# Mutating an antibody Fv against excinuclease ABC subunit C

The target is excinuclease ABC subunit C from the Bacteroidota/Chlorobiota group.

Target sequence: MNYFTYIIQSESTEKLYIGQTNNIQNRLLQHNSDISLSTKNKGPWKILFVKGFESRTEAILPEKKLKAFKNKQRILRWIELNSP

Starting Fv, with heavy (H:) and light (L:) chains each numbered sequentially: VH: QVQLQQSGAELAKPGASVNLSCKASGYTYNVNTLHWVKQRPGQGLEWIGYIIINVGLISYNQQFKDKATLTADKSSSTAYMQLSRLTYEDSSVYYCAREIYIRGSLYHIIAVWGTGTTVTVSS VL: DVLMTQIPLSLPVSLGDQASISCRSSQNITSSGGVSFLEWYLQKPGQSPKLLIYKGSNRASGVPDRFSGSGSGTDFTLKISRVEAEDLGVYYCFQNLSPPYTFGSGTKLEIK

Predicted starting complex, target first:
Amino acid sequence: MNYFTYIIQSESTEKLYIGQTNNIQNRLLQHNSDISLSTKNKGPWKILFVKGFESRTEAILPEKKLKAFKNKQRILRWIELNSP
Amino acid sequence: QVQLQQSGAELAKPGASVNLSCKASGYTYNVNTLHWVKQRPGQGLEWIGYIIINVGLISYNQQFKDKATLTADKSSSTAYMQLSRLTYEDSSVYYCAREIYIRGSLYHIIAVWGTGTTVTVSS
Amino acid sequence: DVLMTQIPLSLPVSLGDQASISCRSSQNITSSGGVSFLEWYLQKPGQSPKLLIYKGSNRASGVPDRFSGSGSGTDFTLKISRVEAEDLGVYYCFQNLSPPYTFGSGTKLEIK
């Protein structure tokens, strides 16, 4: 698994951020170091969901679907349905 | 029935290393996070760090980053902690503890604790 | 780092007494959404810690209603309305807002 779809939550604001990456360790470090503009000044961030895929194309699909919800409760529901 | 099984007591000499394990079972949430906590005899609790087993993502307390090395085996749902360059101050009980997600909430709690592994550093 | 200060360090009681334990954080640990990243644990002699309270005031499953948590921001309190023998041990507050996560020094609840 070389590519990941992830959902992180700000511990300070409870806001969600959805992304994909080929390096989850480094990407979370960027979010928590305020390097990423989309999550800057909203840390610290905790991983709420992560799923690996064989290709970037596969990882982008759930990212796009989750972003299209634009609704925190739908995202949380999706996490529950896609966790076990 | 979340369960944590910790490895047995360790006796080691100063300067040596030891490896502790914590096997998690019965929890089916996607994010599988285990914390490690130190308790010296008769003293309080110190957070060492966590590892997310399913991706190997790690966070260390800076005070422990040169003492403890966290790893995991996703297939067996087991977290490991190596303590290196042991001193008498490393003699402690080491707990692993598991995050549980509270459904309908964005809150994770450290709700399930292992029974601890005693490490004794003695010449 | 967020320092957690507990008062008192030792709390001698008689069975049936009320007990109150204070915990102060060096930084605000309540989010803008009103969520307090504060937990209380009890460690009975010879046992591992057990979660009592999360989010500052929510009782964990199986915890009797004589335990209550309150407070926000930097000041938090755990109260036990009527102490029972099974409540004896060391109580820790814990912040999980930002790494490194930190415990208070503990409060030993013991018989007078």

All structures and binding changes here are computed predictions, not laboratory measurements.

## Step 1

The first mutation is L to M at position H:106, in CDR-H3. The starting Fv, our first template, has no reliable placement on the target, so the leucine has no contacts to describe. The mutation probably impairs binding, going by the prediction. The variant cannot be placed either, which leaves the cause open.

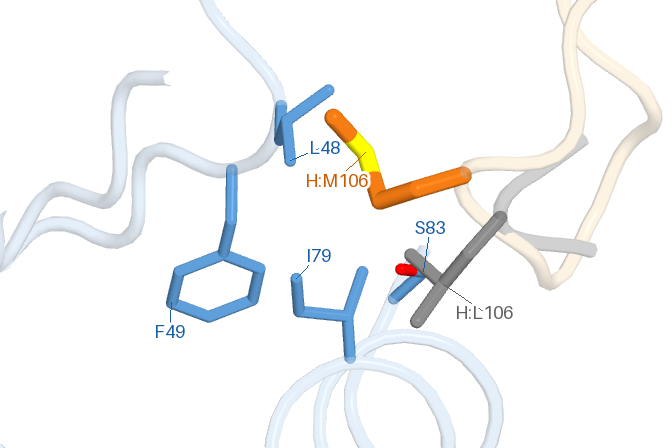
L to M at position H:106 near target L48, F49 and I79, with the old binder overlaid on the new pose (old side chain gray, new orange, target blue). Throughout, dashed lines are the polar contacts of just the one model drawn; the text counts only contacts that most of the models share.

## Step 2

Next is N to I at position H:30, in CDR-H1, replacing an amide of unknown contacts with a branched hydrophobe. If this mutation is made, the Fv is predicted to bind worse. No trustworthy pose emerges, and the asparagine stays.

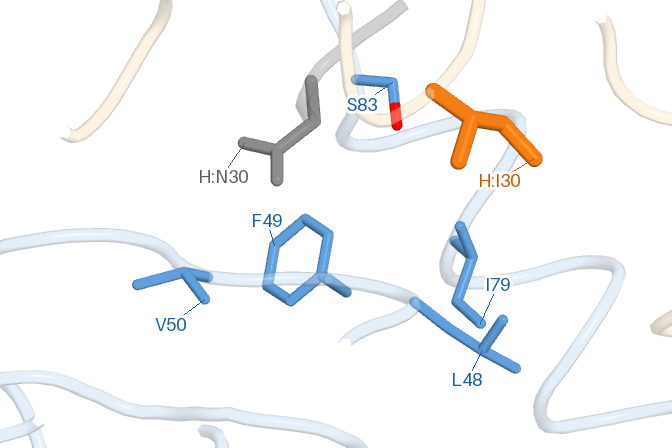
N to I at position H:30, beside target F49, V50 and S83.

## Step 3

N to D at position H:30 keeps the shape of the same unplaced asparagine and adds a negative charge. When you put it into the Fv, predicted affinity falls. Shape alone seems insufficient here, though there is still no dependable interface to inspect.

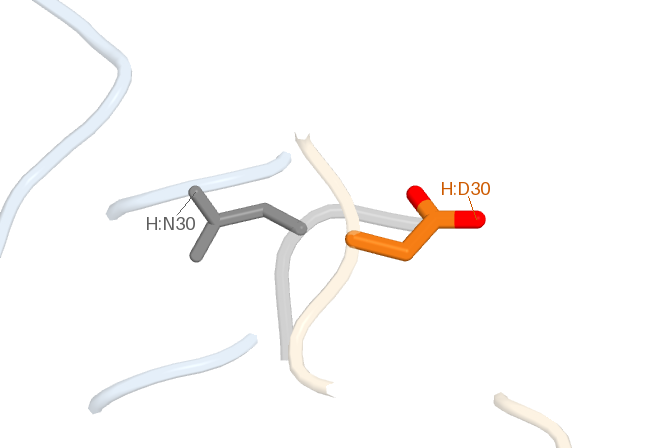
N to D at position H:30, with the old binder overlaid on the new pose and no target residue near enough to draw.

## Step 4

This step pairs I to Q at position H:58, in CDR-H2, with P to L at position L:99, in CDR-L3. Neither old residue has assignable contacts. The pair probably weakens binding, as modelled. The docking remains uncertain, so neither mutation can be singled out, and both are dropped.

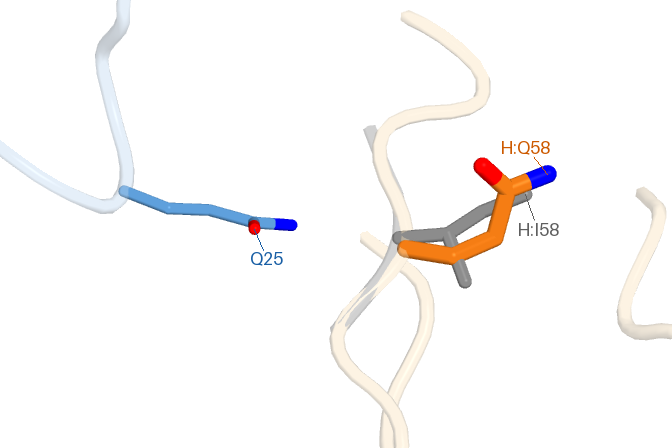
I to Q at position H:58 near target Q25, with the old binder overlaid on the new pose.

## Step 5

L to G at position L:97 removes a CDR-L3 side chain whose partners are likewise unknown. With this mutation, the Fv is expected to bind better, and it becomes the template.

The complex now has a credible pose, with L:G97 just brushing target loop residues E11 and P44. Such faint contact hardly explains the gain. Perhaps the leucine obstructs the approach, or glycine lets the loop adopt a more suitable shape.

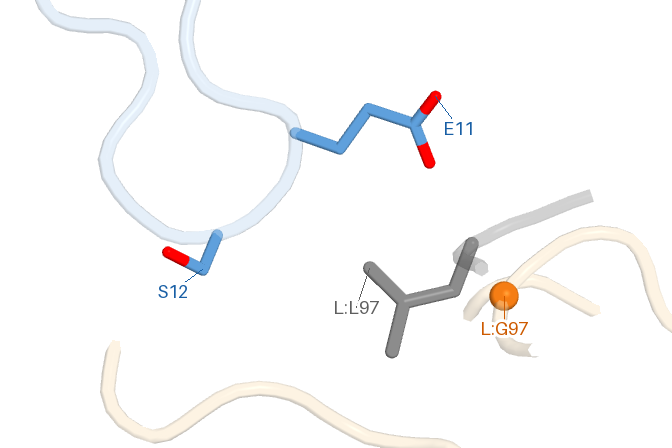
L to G at position L:97, near target E11 and S12.

## Step 6

Here V to L at position H:31 accompanies L to I at position H:106. The CDR-H1 valine rests on target strand residues I47, L48 and F49. The leucine lies against target E14, and its backbone hydrogen-bonds to target Q9. When you put both mutations in, predicted affinity roughly holds, and the template is unchanged.

H:L31 covers target I47, L48 and V50, while H:I106 meets target Q9, L48 and L76. The backbone bond to Q9 goes, but one appears from L:G33 to target E14. This looks like an even trade among similar hydrophobes.

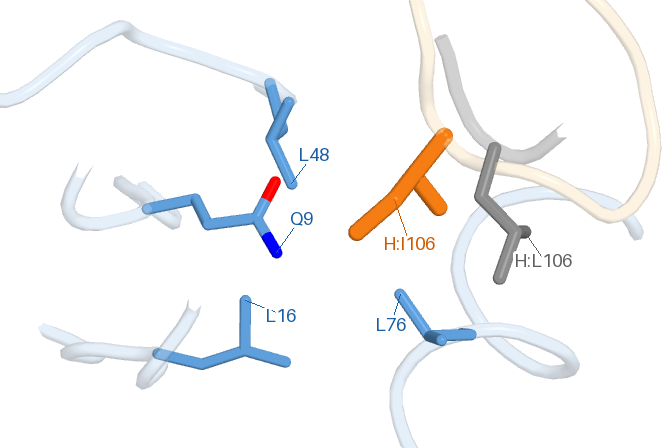
L to I at position H:106 among target Q9, L48 and L76, with the old binder overlaid on the new pose.

## Step 7

The mutations are Y to D at position H:29 and Y to D at position L:101. The first tyrosine, in CDR-H1, leans on target helix residue I79; the second, in CDR-L3, grazes target E11 and K46. Together they are predicted to impair binding severely.

The Fv no longer has a defined placement. A carboxylate would be a poor partner for the hydrophobic I79, but the light-chain mutation may contribute too. Both tyrosines stay.

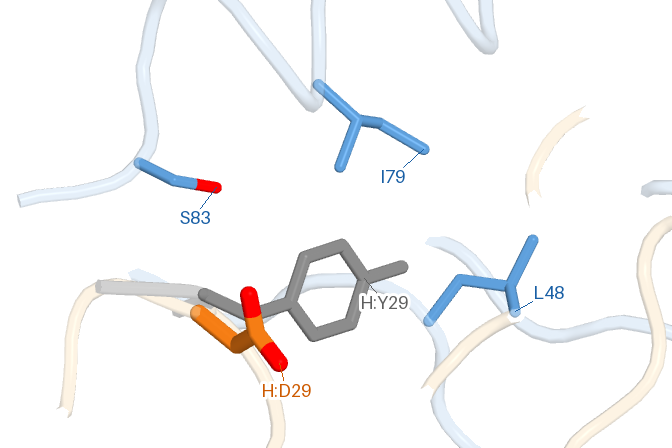
Y to D at position H:29 near target L48, I79 and S83, with the variant overlaid on the template's pose.

## Step 8

V to I at position H:31 comes with E to P at position H:99. The valine sits on target I47, L48 and F49, and the CDR-H3 glutamate forms a salt bridge with target K46. If both mutations are made, the Fv is predicted to bind worse.

The pose becomes unreliable, and the pair is discarded. I suspect the proline, which removes the charge pairing and constrains the backbone, although the isoleucine is not tested separately.

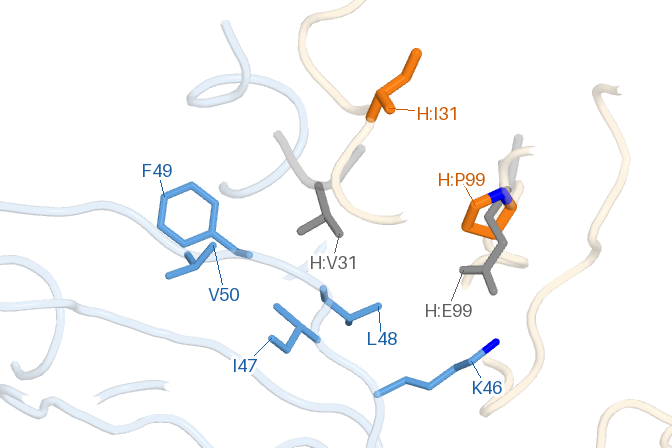
V to I at position H:31 and E to P at position H:99 along target K46 to V50, overlaid on the template's pose.

## Step 9

Now comes N to V at position H:30. In this template the asparagine contacts target F49 and S83, hydrogen-bonding to the backbone of target V50 and, through its own backbone, to S83. When you put valine there, computed affinity falls sharply.

No convincing pose survives. Like isoleucine earlier, valine cannot make the side-chain hydrogen bond, and its branching near the backbone may be awkward in this loop.

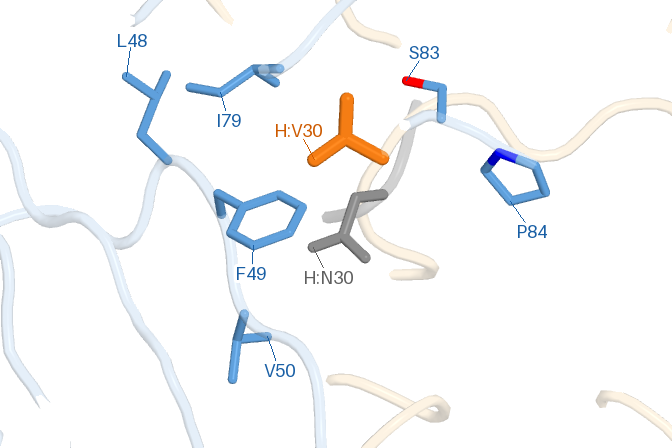
N to V at position H:30, beside target F49, V50 and S83.

## Step 10

T to Y at position H:33 enlarges a CDR-H1 residue that has no consistent contact with the target. By the prediction, this probably improves binding, and it joins the template.

H:Y33 lies against target K46 and hydrogen-bonds to the backbone of target I47. Tyrosine apparently spans a gap that threonine cannot, offering a ring to the lysine's aliphatic stem and a hydroxyl to the strand.

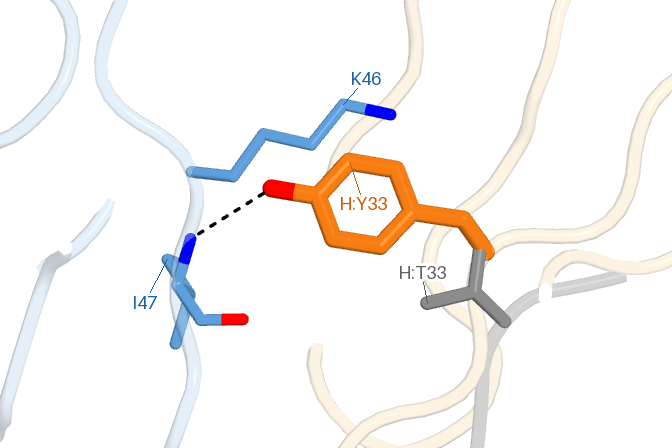
T to Y at position H:33, beside target K46 and I47.

## Step 11

N to L at position H:30 replaces the amide that still touches target F49 and S83 and bonds to the V50 backbone. With leucine in place, the Fv is expected to bind worse.

H:L30 only skims target L48 and S83, and a new contact between H:Y29 and target E80 does not compensate. Since leucine branches farther out than valine or isoleucine, the likelier common problem is hydrophobic bulk that cannot hydrogen-bond.

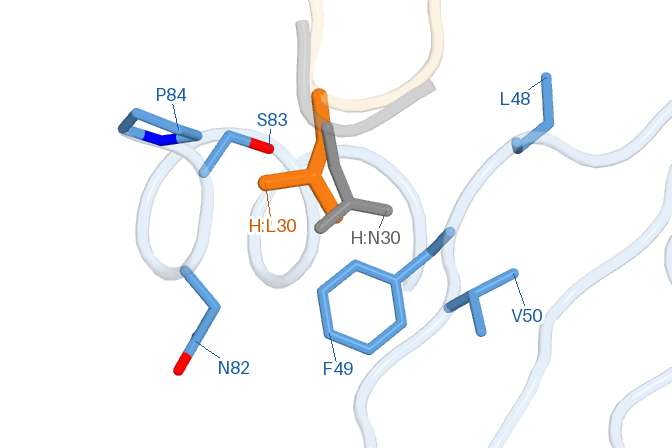
N to L at position H:30, among target L48, F49, V50 and S83.

## Step 12

Y to D at position H:33 replaces the tyrosine that engages target K46 and the I47 backbone. When you make this swap, predicted affinity drops steeply, so the tyrosine is kept.

The variant cannot be docked with confidence. An acid near a lysine might seem attractive, but aspartate presumably lacks both the reach and the packing surface of the ring.

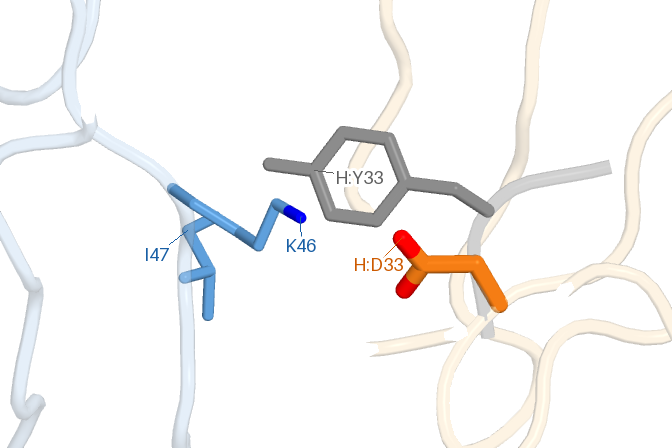
Y to D at position H:33, near target K46 and I47.

## Step 13

Y to D at position H:101 alters a CDR-H3 residue in only glancing contact with target E80. The mutation probably impairs binding, as computed, and is not retained.

H:D101 finds no lasting partner. Losing so light a contact explains little, though bringing a negative charge toward E80 could be unfavorable.

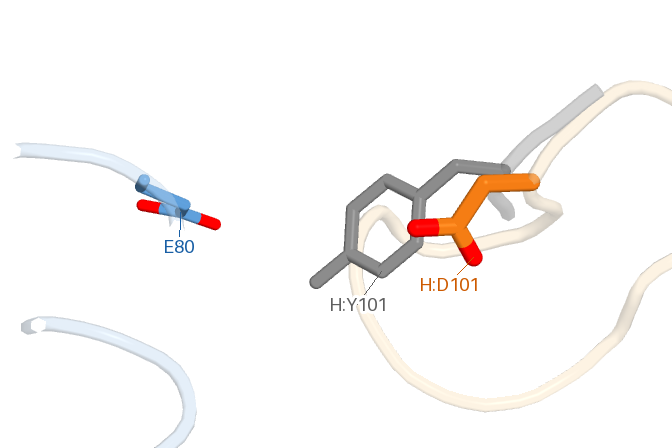
Y to D at position H:101, near target E80.

## Step 14

This step combines N to G at position H:30 with H to F at position H:108. The asparagine contacts target F49, S83 and the V50 backbone, while the CDR-H3 histidine scarcely reaches target I47 and L48. If both are made, the Fv is predicted to bind better, and both enter the template.

H:G30 makes a backbone hydrogen bond to target S83, and H:F108 settles against target K46 and L48. H:Y29 also gains packing with target L48 and I79 and a hydrogen bond to the L76 backbone. Glycine may give CDR-H1 freedom that the larger replacements deny it, and phenylalanine may suit the nonpolar strand surface. The credit cannot be divided between them.

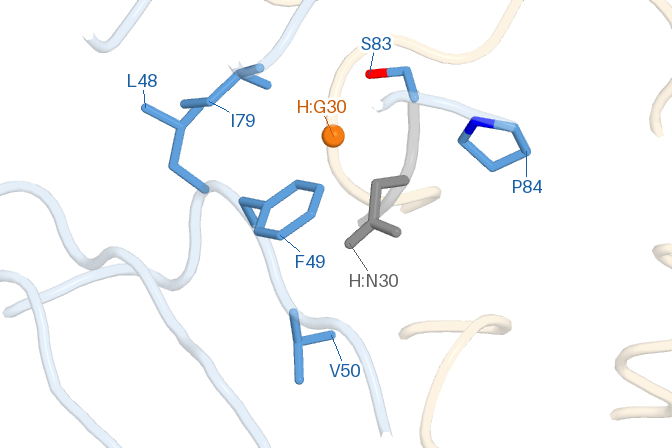
N to G at position H:30, near target F49, V50 and S83.

## Step 15

G to Y at position L:33 adds a ring in CDR-L1, where glycine lightly touches target S12. When you put it in, modelled affinity rises, and the tyrosine is carried forward.

L:Y33 rests on target loop residues S12 and T13. L:S31 exchanges packing for a hydrogen bond with S12, L:V35 now meets S12, and H:L57 reaches target I24. Meanwhile H:V31 loses target V50 and H:L106 loses target K72. A fuller grip on the loop plausibly outweighs those losses.

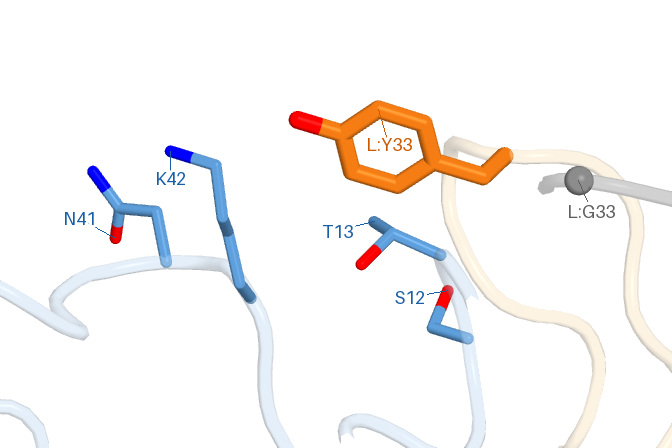
G to Y at position L:33, beside target S12, T13, N41 and K42.

## Step 16

Y to M at position H:33 is paired with Y to R at position H:101. The first tyrosine holds target K46 and the I47 backbone; the second now contacts target Q9 and L48, hydrogen-bonding to Q9. The prediction is that the pair probably impairs binding, so the template stands.

H:M33 merely grazes target K46, as H:R101 does target L76. H:V31 loses its packing on target I47 and L48 and its main-chain hydrogen bond with L48. New contacts with target Q25, S83 and P84 appear, but they seem a poor substitute for that hold on the strand. Either mutation could be responsible.

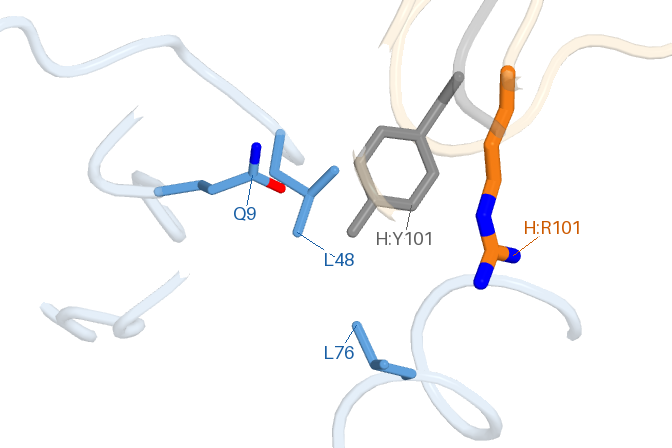
Y to R at position H:101, among target Q9, L48 and L76.

## Step 17

N to Q at position H:54 lengthens a CDR-H2 amide in marginal contact with target V50 and P84. If it is made, the Fv is expected to bind about equally well.

The glutamine makes no persistent contact, which suggests a peripheral position with little at stake. The template keeps its asparagine.

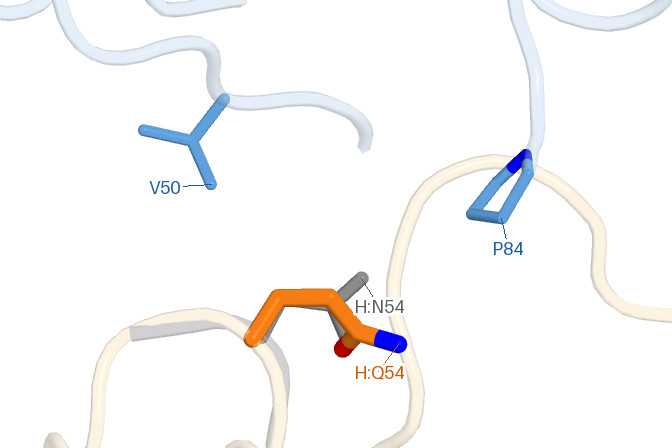
N to Q at position H:54, near target V50 and P84.

## Step 18

In CDR-H3, I to N at position H:102 accompanies Y to K at position H:107. The isoleucine has no regular target partner, and the tyrosine just brushes target Q9 and E11. When you put both in, predicted affinity rises, and they are kept.

H:K107 forms a salt bridge with target E14, while L:K55 in CDR-L2 switches its bridge from E14 to target E11. Each glutamate now has a lysine partner, which may outweigh the new proximity of H:E99 to the like-charged E11. H:N102 has no steady contact, but an indirect contribution cannot be excluded.

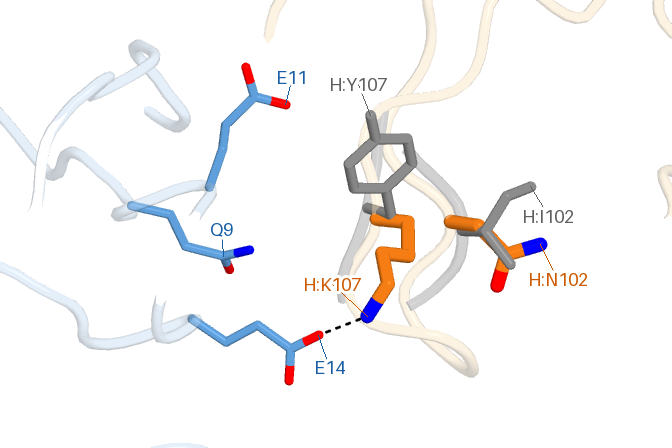
Y to K at position H:107 and I to N at position H:102, with target Q9, E11 and E14.

## The final design

The Fv from step 18 is the best overall: VH: QVQLQQSGAELAKPGASVNLSCKASGYTYGVNYLHWVKQRPGQGLEWIGYIIINVGLISYNQQFKDKATLTADKSSSTAYMQLSRLTYEDSSVYYCAREIYNRGSLKFIIAVWGTGTTVTVSS VL: DVLMTQIPLSLPVSLGDQASISCRSSQNITSSYGVSFLEWYLQKPGQSPKLLIYKGSNRASGVPDRFSGSGSGTDFTLKISRVEAEDLGVYYCFQNGSPPYTFGSGTKLEIK

It carries H:G30, H:Y33, H:N102, H:K107, H:F108, L:Y33 and L:G97. Its interface is confidently modelled, and it is predicted to bind far better than the starting Fv.

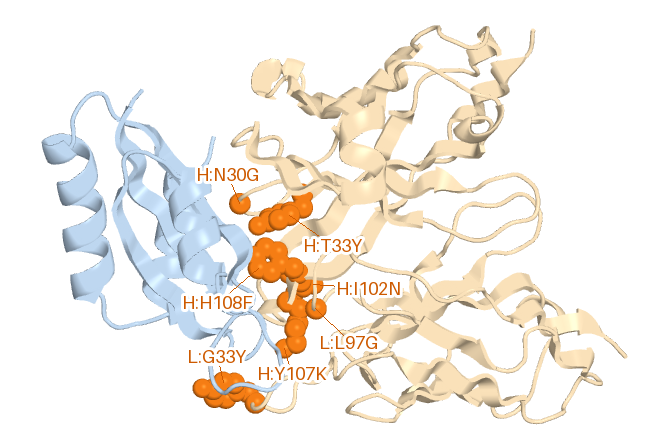
The final complex, with the target pale blue, the Fv pale orange and side chains that differ from the start as orange spheres.

## What this target wants from a binder

The predictions favor aromatic and aliphatic cover over the target strand from K46 to V50. That means tyrosine at H:33 to pack and reach the backbone, phenylalanine at H:108, and aliphatic residues at H:31, H:52 and H:55, with H:E99 pairing with target K46. Alongside, H:Y29 and H:Y101 each span target L48 and helix residue L76, H:R103 pairs with target E80, and H:L57 covers target I24, Q25 and L28.

Around target E11 to E14, they favor lysines at H:107 and L:55 for the glutamates, with H:L106 against E14. Tyrosine at L:33 covers target S12 and T13 and extends to K40 and K42. Glycine is preferred to leucine at L:97, and it suits H:30, at least together with H:F108.

The predictions argue against branched hydrophobes or aspartate at H:30, and against replacing H:Y33 or H:Y101 with aspartate. Aspartate at H:29 or L:101 and proline at H:99 also look risky, although that evidence comes only from paired mutations.